# Substitutions in an antibody Fv against a Campylobacter HMA domain-containing protein

Target sequence: MKKILLLAAICGAVFAQQTYELNVPNMNCGGCAKKIEDAAKGVKGVTAVSYDLKSKDVNITADNGVNVMDVVNAIQAKKYKVGIKE

Starting Fv, numbered sequentially along each chain: VH: QVQLQQSGPRLVRPSQTLSLTCAISGDSITKKVYFYSWIRQSPSRGLEWLGRTLSKSSGNDDYAVSVKSRITVNPDTSRNQFTLQLNSVTPEDTALYYCARDKALVVDTDDVTFYWGQGTLVTVSS VL: QSALTQPASVSGSPGQSITISCTGTSSNIGYNYDVSWYQQHPDKAPKVLLYEDSKRPSGVSSRFSGSKSGNTASLTISGLQAEDQADYHCSSYTSGNTTVFGGGTKLTVL

A model of the two together, with the target as the first chain:
Amino acid sequence: MKKILLLAAICGAVFAQQTYELNVPNMNCGGCAKKIEDAAKGVKGVTAVSYDLKSKDVNITADNGVNVMDVVNAIQAKKYKVGIKE
Amino acid sequence: QVQLQQSGPRLVRPSQTLSLTCAISGDSITKKVYFYSWIRQSPSRGLEWLGRTLSKSSGNDDYAVSVKSRITVNPDTSRNQFTLQLNSVTPEDTALYYCARDKALVVDTDDVTFYWGQGTLVTVSS
Amino acid sequence: QSALTQPASVSGSPGQSITISCTGTSSNIGYNYDVSWYQQHPDKAPKVLLYEDSKRPSGVSSRFSGSKSGNTASLTISGLQAEDQADYHCSSYTSGNTTVFGGGTKLTVL
Repeated sequence: MKKILLLAAICGAVFAQQTYELNVPNMNCGGCAKKIEDAAKGVKGVTAVSYDLKSKDVNITADNGVNVMDVVNAIQAKKYKVGIKE
Repeated sequence: QVQLQQSGPRLVRPSQTLSLTCAISGDSITKKVYFYSWIRQSPSRGLEWLGRTLSKSSGNDDYAVSVKSRITVNPDTSRNQFTLQLNSVTPEDTALYYCARDKALVVDTDDVTFYWGQGTLVTVSS
Repeated sequence: QSALTQPASVSGSPGQSITISCTGTSSNIGYNYDVSWYQQHPDKAPKVLLYEDSKRPSGVSSRFSGSKSGNTASLTISGLQAEDQADYHCSSYTSGNTTVFGGGTKLTVL
């Protein structure tokens, strides 16, 4: 039967997600963190960004296949140093 | 001391796949986050970056536009090495091939060292 | 040809300083992307002299320095020595997450 229902095309949560733990040592204030968050969220496939001003950590949740260097470059474009946390 | 030791064939026929291996000794490929790259050098094109893979996480392979349709770089953590596969080679792929490890991708690290393999001259001809 | 433009050759006498240029575009050197410099002696693999525009790895002499202005990066070698005679290459990260090299510069020490 060729008219097999494409109903299975509606999928919910499967989207494999990956996380990147970044560190931004000169993220010294809430305004800085907001700029960094907005830059990271601007990258296609980034679904969530969280940060901690005390640790300088920035955690990125993204669709599988998103390149971490796109996020790094977006943050560096705002004149912040950034590295990948161990 | 960290060393990158290359292995693989020196002669490959046109249309075949060029496969090279870079084995790391003196450090673990998974202990820190590094980029591992393949670079080639020829008299006509000089140094040409081919691609890279991230030692820790999938989805971070990047390839030069000129070879993107034919190249794969893979880490092999069980053998502490990474590989190059270049499909459908032509005589234009004749070059001296290098593997390399960039410095650690961790901010505020004192581990700022770079390593290159010894080079493998690969000839592509009939 | 090469994505980054370097002079084909430069020369200097022992004790002099020389500068090698590397010119690209706003999509590589001219943005906030890191420039690296490499020294290559005959029949040897390249050795990293500078990374992140101007930083030196451990064991690299302070006679090597780097700078960047606009779309042009520069390597300066002060106090030239005979062993500085080599090929010098620049590279830059790009907006496409690739790395591109210059065409290389042959340094002759007279």

All structures and changes in binding described here came from computation, and none was measured.

## 1. Heavy-chain S57Y/light-chain S95T

Heavy-chain S57, in CDR-H2, only grazed target Y20, and light-chain S95, in CDR-L3, had no stable contact. The mutant ranked far higher than the start and became the parent sequence, the basis for further substitutions.

Heavy-chain Y57 lay against target Y20 and I84 and hydrogen-bonded to the E21 backbone. Beside it, heavy-chain K56 gained a salt bridge to target E21 and a hydrogen bond to the K85 backbone. Light-chain T95 merely brushed target N73, so the tyrosine probably mattered more, although it was not tested alone.

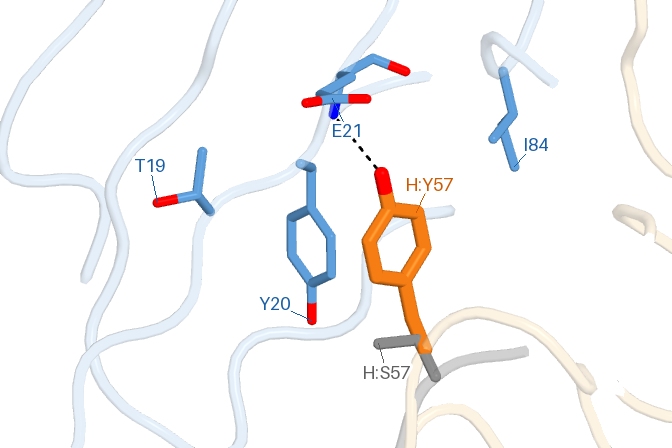
Heavy-chain S57Y near target Y20, E21 and I84, with the old side chain gray, the new one orange and target residues blue. Only one of the repeated predictions is pictured each time, with dashes for its possible hydrogen bonds; the description keeps to bonds found in a majority of the models.

## 2. Heavy-chain Y57R/V107T

Y57 touched target Y20, E21 and I84, while V107, in CDR-H3, rested on target N23, P25, V82 and G83. Replacing both was computed to be strongly unfavorable.

Arginine kept only target Y20, threonine kept P25 and V82, and heavy-chain K56 lost both its new bonds. A flexible, charged side chain seemed a poor replacement for the tyrosine ring, though either substitution could have contributed.

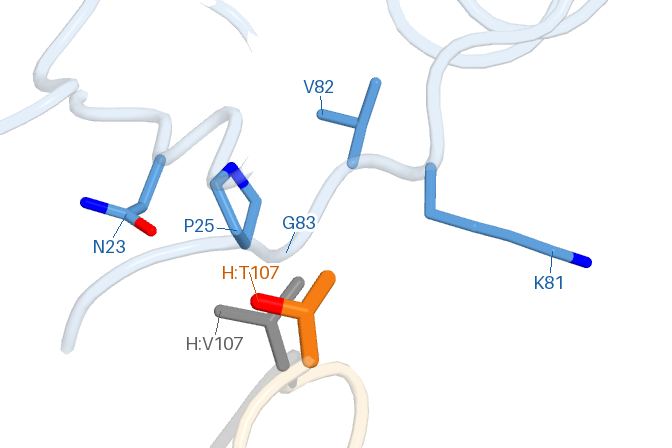
Heavy-chain V107T beside target N23, P25, V82 and G83.

## 3. Heavy-chain Y57S/D61N

The tyrosine spanning target Y20, E21 and I84 reverted to serine, and CDR-H2 D61, at the edge of target N67, lost its charge. By the model, this mutant was much less likely to bind.

Asparagine made the same faint contact as aspartate. Serine hardly reached target Y20, and the heavy-chain K56 bonds disappeared, making the reversion the likelier cause.

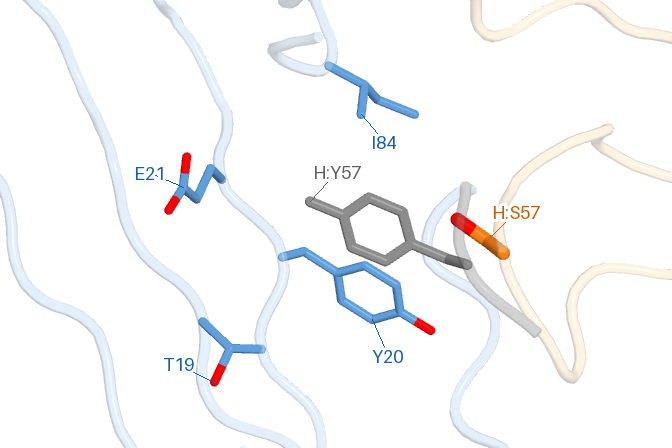
Heavy-chain Y57S with target Y20, E21 and I84.

## 4. Heavy-chain Y57M/V107M

Methionine replaced both the tyrosine on target Y20, E21 and I84 and the valine on target N23, P25, V82 and G83. The mutant ranked lower than the parent sequence.

Most packing survived, but the hydrogen bond to the target E21 backbone and the heavy-chain K56 bonds did not. Hydrophobic bulk apparently supplied only part of what tyrosine offered.

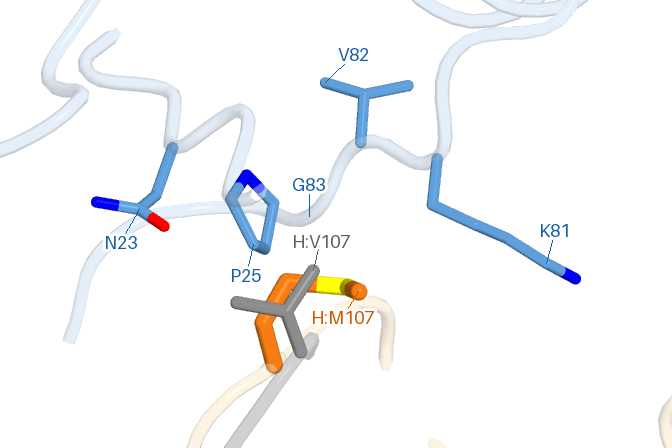
Heavy-chain V107M near target P25, V82 and G83.

## 5. Heavy-chain L54R/Y57F

L54, in CDR-H2, lightly touched target V68 and I84, and Y57 contacted target Y20, E21 and I84. This pair ranked far lower.

Phenylalanine, which lacks tyrosine's hydroxyl, retained only target Y20, and the heavy-chain K56 bonds were lost again. Arginine brought a charge near target Y20, V68 and I84 without finding a partner. Both changes plausibly carried a cost.

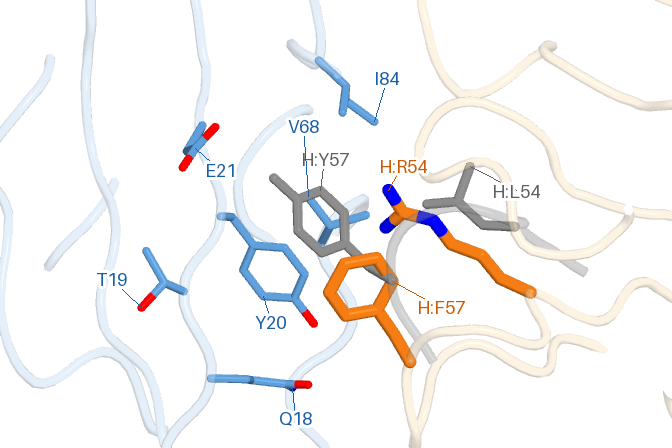
Heavy-chain L54R/Y57F among target Y20, E21, V68 and I84.

## 6. Heavy-chain S58M/A104F

S58, in CDR-H2, skimmed target Q18, whereas A104, in CDR-H3, made no lasting contact. Enlarging both was computed to be unfavorable.

Methionine reached target V68, and phenylalanine grazed target M69 and I84. However, heavy-chain V33 left target I84 and heavy-chain K56 lost its bonds, suggesting that the added bulk disturbed the existing fit.

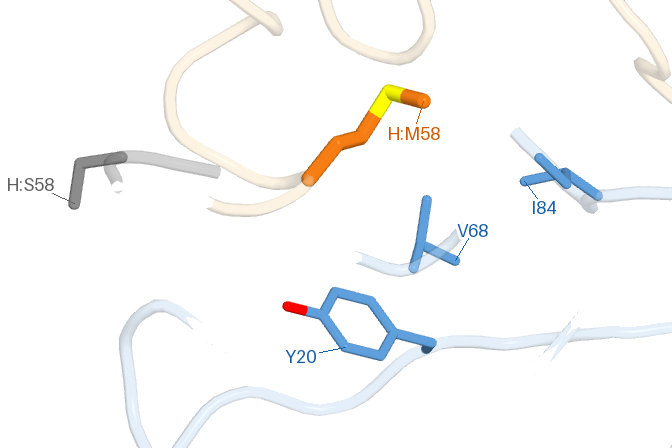
Heavy-chain S58M near target Y20, V68 and I84, with the old binder superposed on the new pose.

## 7. Heavy-chain V33A/V107T

V33, in CDR-H1, sat against target I84 and E86, and V107 covered target N23, P25, V82 and G83. The model found this mutant more likely to bind, and it became the parent sequence.

Alanine only brushed target I84 and E86, and threonine retained just P25. These thinner contacts did not explain the gain. Still, V107T was acceptable here, which hinted that Y57R had been the main liability in mutant 2.

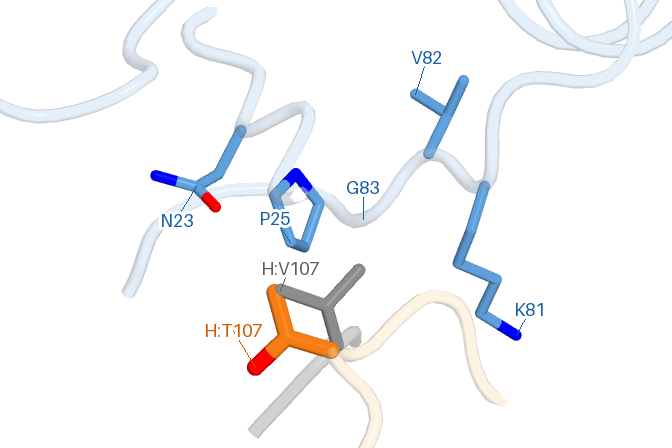
Heavy-chain V107T with target N23, P25, V82 and G83.

## 8. Heavy-chain N60D/V106Y

N60, in CDR-H2, nestled against target Y20 and V68, hydrogen-bonding to Y20 and the V68 backbone. V106, in CDR-H3, skirted target K81, V82 and G83. The substitutions were computed to be highly unfavorable.

Aspartate preserved asparagine's contacts, and tyrosine settled on target N23 and G83. Meanwhile, heavy-chain L105 lost its packing against target V72 and I84, and heavy-chain T107 left target P25. The large ring may have displaced its neighbors, or the new charge may have been costly to bury.

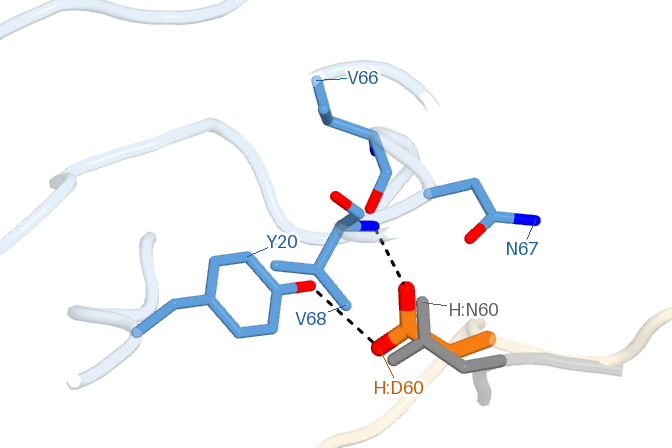
Heavy-chain N60D beside target Y20, N67 and V68.

## 9. Heavy-chain Y57H/L105V

Y57 engaged target Y20, E21 and I84. L105, in CDR-H3, lay against target M69, V72 and I84 and shared a backbone hydrogen bond with I84. The mutant ranked far below the parent sequence.

Histidine kept only target Y20, and valine touched target G83 in place of leucine's partners. Both smaller side chains probably lacked the reach to preserve the fit.

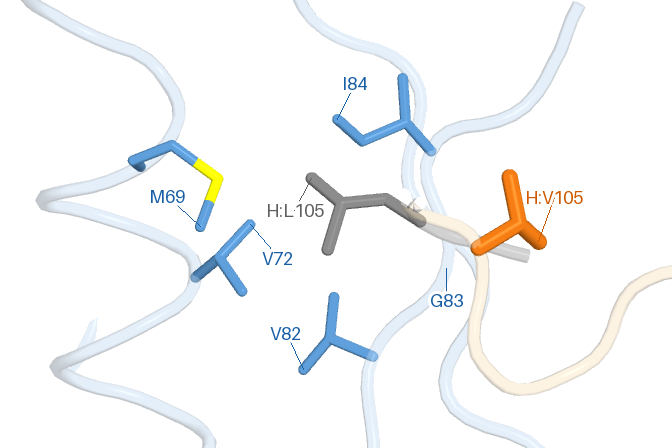
Heavy-chain L105V near target M69, V72, G83 and I84.

## 10. Heavy-chain N60W/D108E

N60 hydrogen-bonded to target Y20 and V68, while D108, in CDR-H3, had no regular partner. Binding was much less likely after these substitutions, by the model.

Tryptophan spread over target Y20, G65, V66 and N67 but made neither hydrogen bond, and glutamate remained unengaged. Broader packing seemingly could not replace well-placed polar bonds.

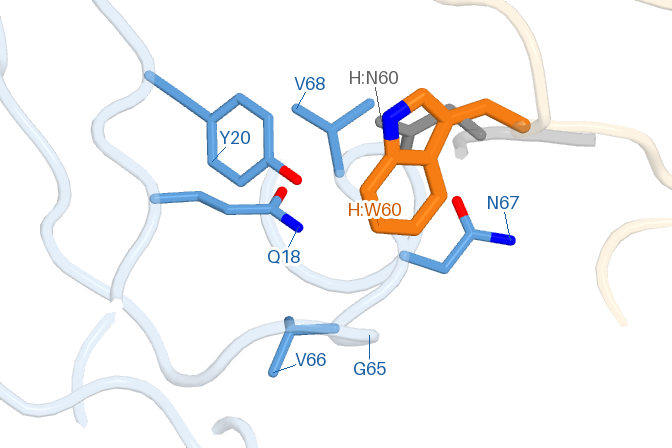
Heavy-chain N60W with target Y20, G65, V66 and N67.

## 11. Heavy-chain L54T/V106Q

Both original residues made light contacts, L54 with target V68 and I84, and V106 with target K81, V82 and G83. Their polar replacements ranked far lower.

The mutant could not be placed reliably on the target, so contacts offered no explanation. The hydrophobic originals may have helped shape their loops.

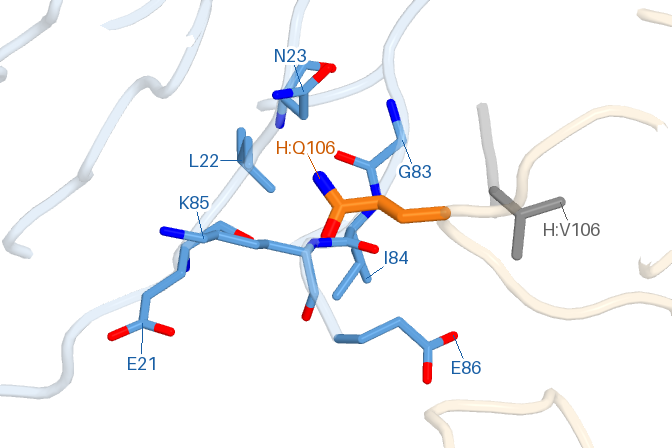
Heavy-chain V106Q near target N23, G83 and I84, with the mutant superposed on the parent's pose.

## 12. Heavy-chain T107I/D108S

T107 rested on target P25, and D108 had no persistent contact. This pair was computed to be favorable, and the mutant became the parent sequence.

Isoleucine met target N23 and G83, and its backbone hydrogen-bonded to those of target I84 and E86. The serine and the heavy-chain T109 backbone also bonded to target E86. Isoleucine's preference for extended backbones may have encouraged this strand-like pairing, while removing aspartate may have eased repulsion from the target glutamate.

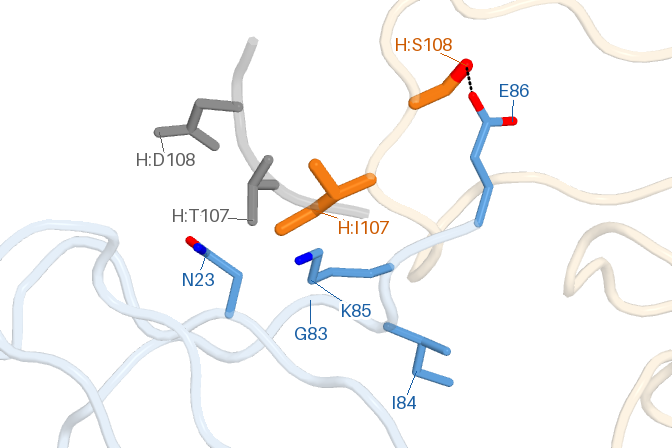
Heavy-chain T107I/D108S along target N23, G83, I84 and E86, with the old binder superposed on the new pose.

## 13. Heavy-chain A33V/Y57S

A33 grazed target I84, K85 and E86. Y57 now lay against target Q18 and Y20, still bonded to the E21 backbone. Restoring the starting residues lowered the ranking.

Valine made firmer contact with target E86, but serine scarcely reached target Q18 and Y20, and heavy-chain K56 lost its salt bridge. New light-chain contacts with target M69, N73 and A77 apparently did not offset the missing tyrosine.

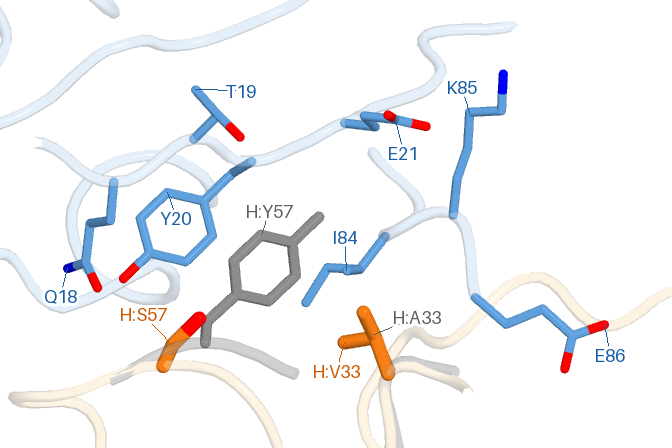
Heavy-chain A33V/Y57S with target Q18, Y20, E21 and E86.

## 14. Heavy-chain N60H/L105W

N60 bonded to target Y20 and V68, while L105 touched target M69 and paired with the I84 backbone. The model rated this mutant far less likely to bind.

Histidine kept asparagine's bonds and added target V66 and N67, and tryptophan added packing against target V72 and I84. However, heavy-chain Y34 lost target E86 and heavy-chain F35 lost target I84. The larger rings may have gained local contacts at the expense of CDR-H1.

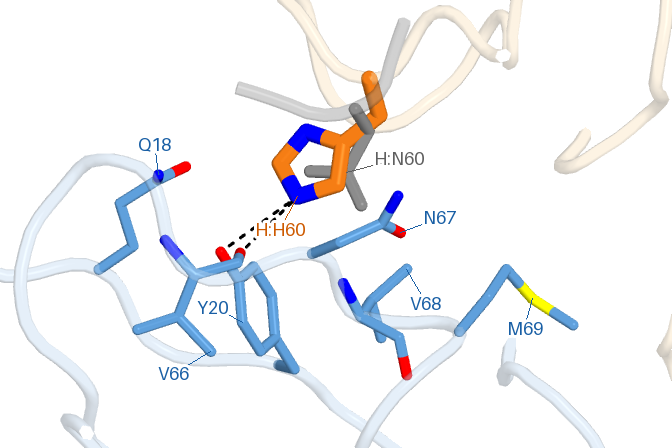
Heavy-chain N60H beside target Y20, V66, N67 and V68.

## 15. Heavy-chain K32R/T113D

K32, in CDR-H1, leaned on target E86, and T113, in CDR-H3, had no stable contact. Together, the substitutions were computed to be unfavorable.

Arginine kept lysine's contact and aspartate made none, yet heavy-chain Y34 and F35 again lost target E86 and I84, respectively. The effect was probably indirect, perhaps through loop positioning.

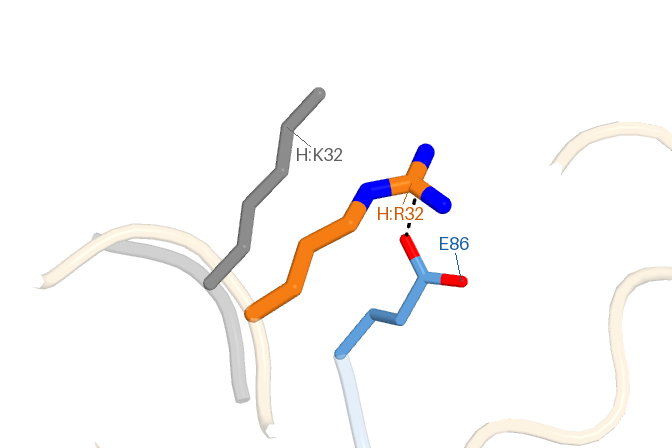
Heavy-chain K32R near target E86, with the old binder superposed on the new pose.

## 16. Heavy-chain Y57S/I107V

Y57 contacted target Q18, Y20 and E21, while I107 touched target N23 and G83 and paired with the I84 and E86 backbones. Shrinking both gave a mutant that ranked far lower.

Serine retained only target Y20. Valine kept isoleucine's packing but not its backbone bonds, so a preference for extended backbones, which valine shares, seemed insufficient by itself. The losses in either loop could have explained the drop.

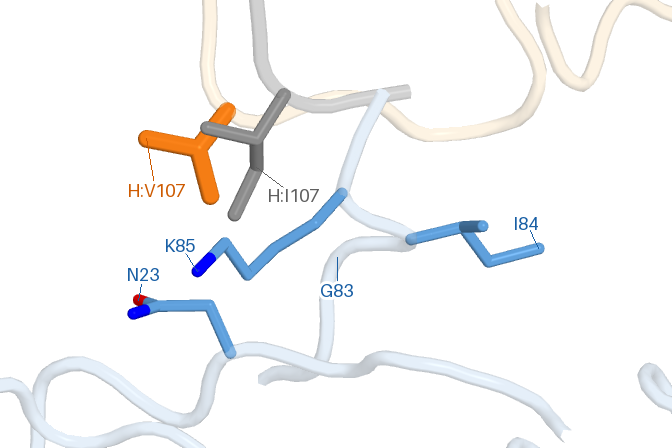
Heavy-chain I107V with target N23, G83, I84 and K85.

## The resulting design

Mutant 12 was the best overall and ranked far higher than the start. It carried heavy-chain V33A/S57Y/V107I/D108S and light-chain S95T, and its interface was predicted with confidence.

Final sequence: VH: QVQLQQSGPRLVRPSQTLSLTCAISGDSITKKAYFYSWIRQSPSRGLEWLGRTLSKYSGNDDYAVSVKSRITVNPDTSRNQFTLQLNSVTPEDTALYYCARDKALVISTDDVTFYWGQGTLVTVSS VL: QSALTQPASVSGSPGQSITISCTGTSSNIGYNYDVSWYQQHPDKAPKVLLYEDSKRPSGVSSRFSGSKSGNTASLTISGLQAEDQADYHCSSYTTGNTTVFGGGTKLTVL

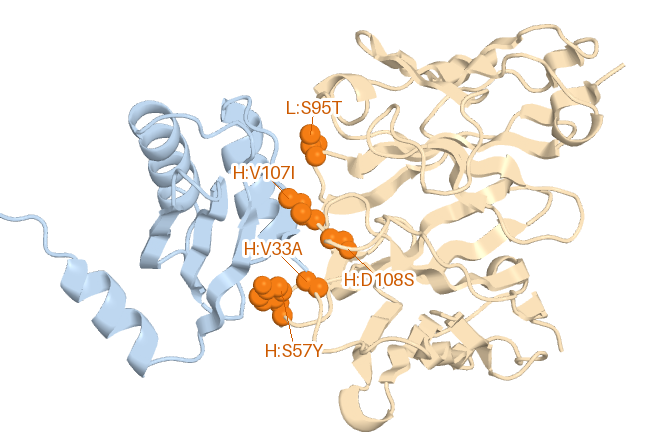
The whole final complex, with the target pale blue, the binder pale orange and side chains that differ from the start as orange spheres.

## What the predictions favored

In CDR-H2, the predictions favored tyrosine at heavy-chain position 57, offering a ring for target Y20 and a hydrogen bond to the E21 backbone, with heavy-chain K56 forming a salt bridge alongside. Every mutant replacing this tyrosine ranked lower, although each carried a second substitution. Heavy-chain position 60 appeared best served by small, neutral asparagine, bonded to target Y20 and V68.

In CDR-H3, they favored heavy-chain L105 and I107, aliphatic residues whose backbones paired with the target around I84, followed by a small, uncharged hydrogen-bond donor, S108, facing target E86. Heavy-chain F35 and light-chain Y93 supplied aromatic packing against target M69, and light-chain N97 bonded to target D70 and N73, though these positions were never varied.

The predictions disfavored mutants with polar or charged residues at heavy-chain position 54, an acid or ring at 60, or bulky aromatics at 104 to 106. Extra local contacts often came with losses elsewhere, so a side chain needed to suit both its own site and the surrounding hydrogen bonds.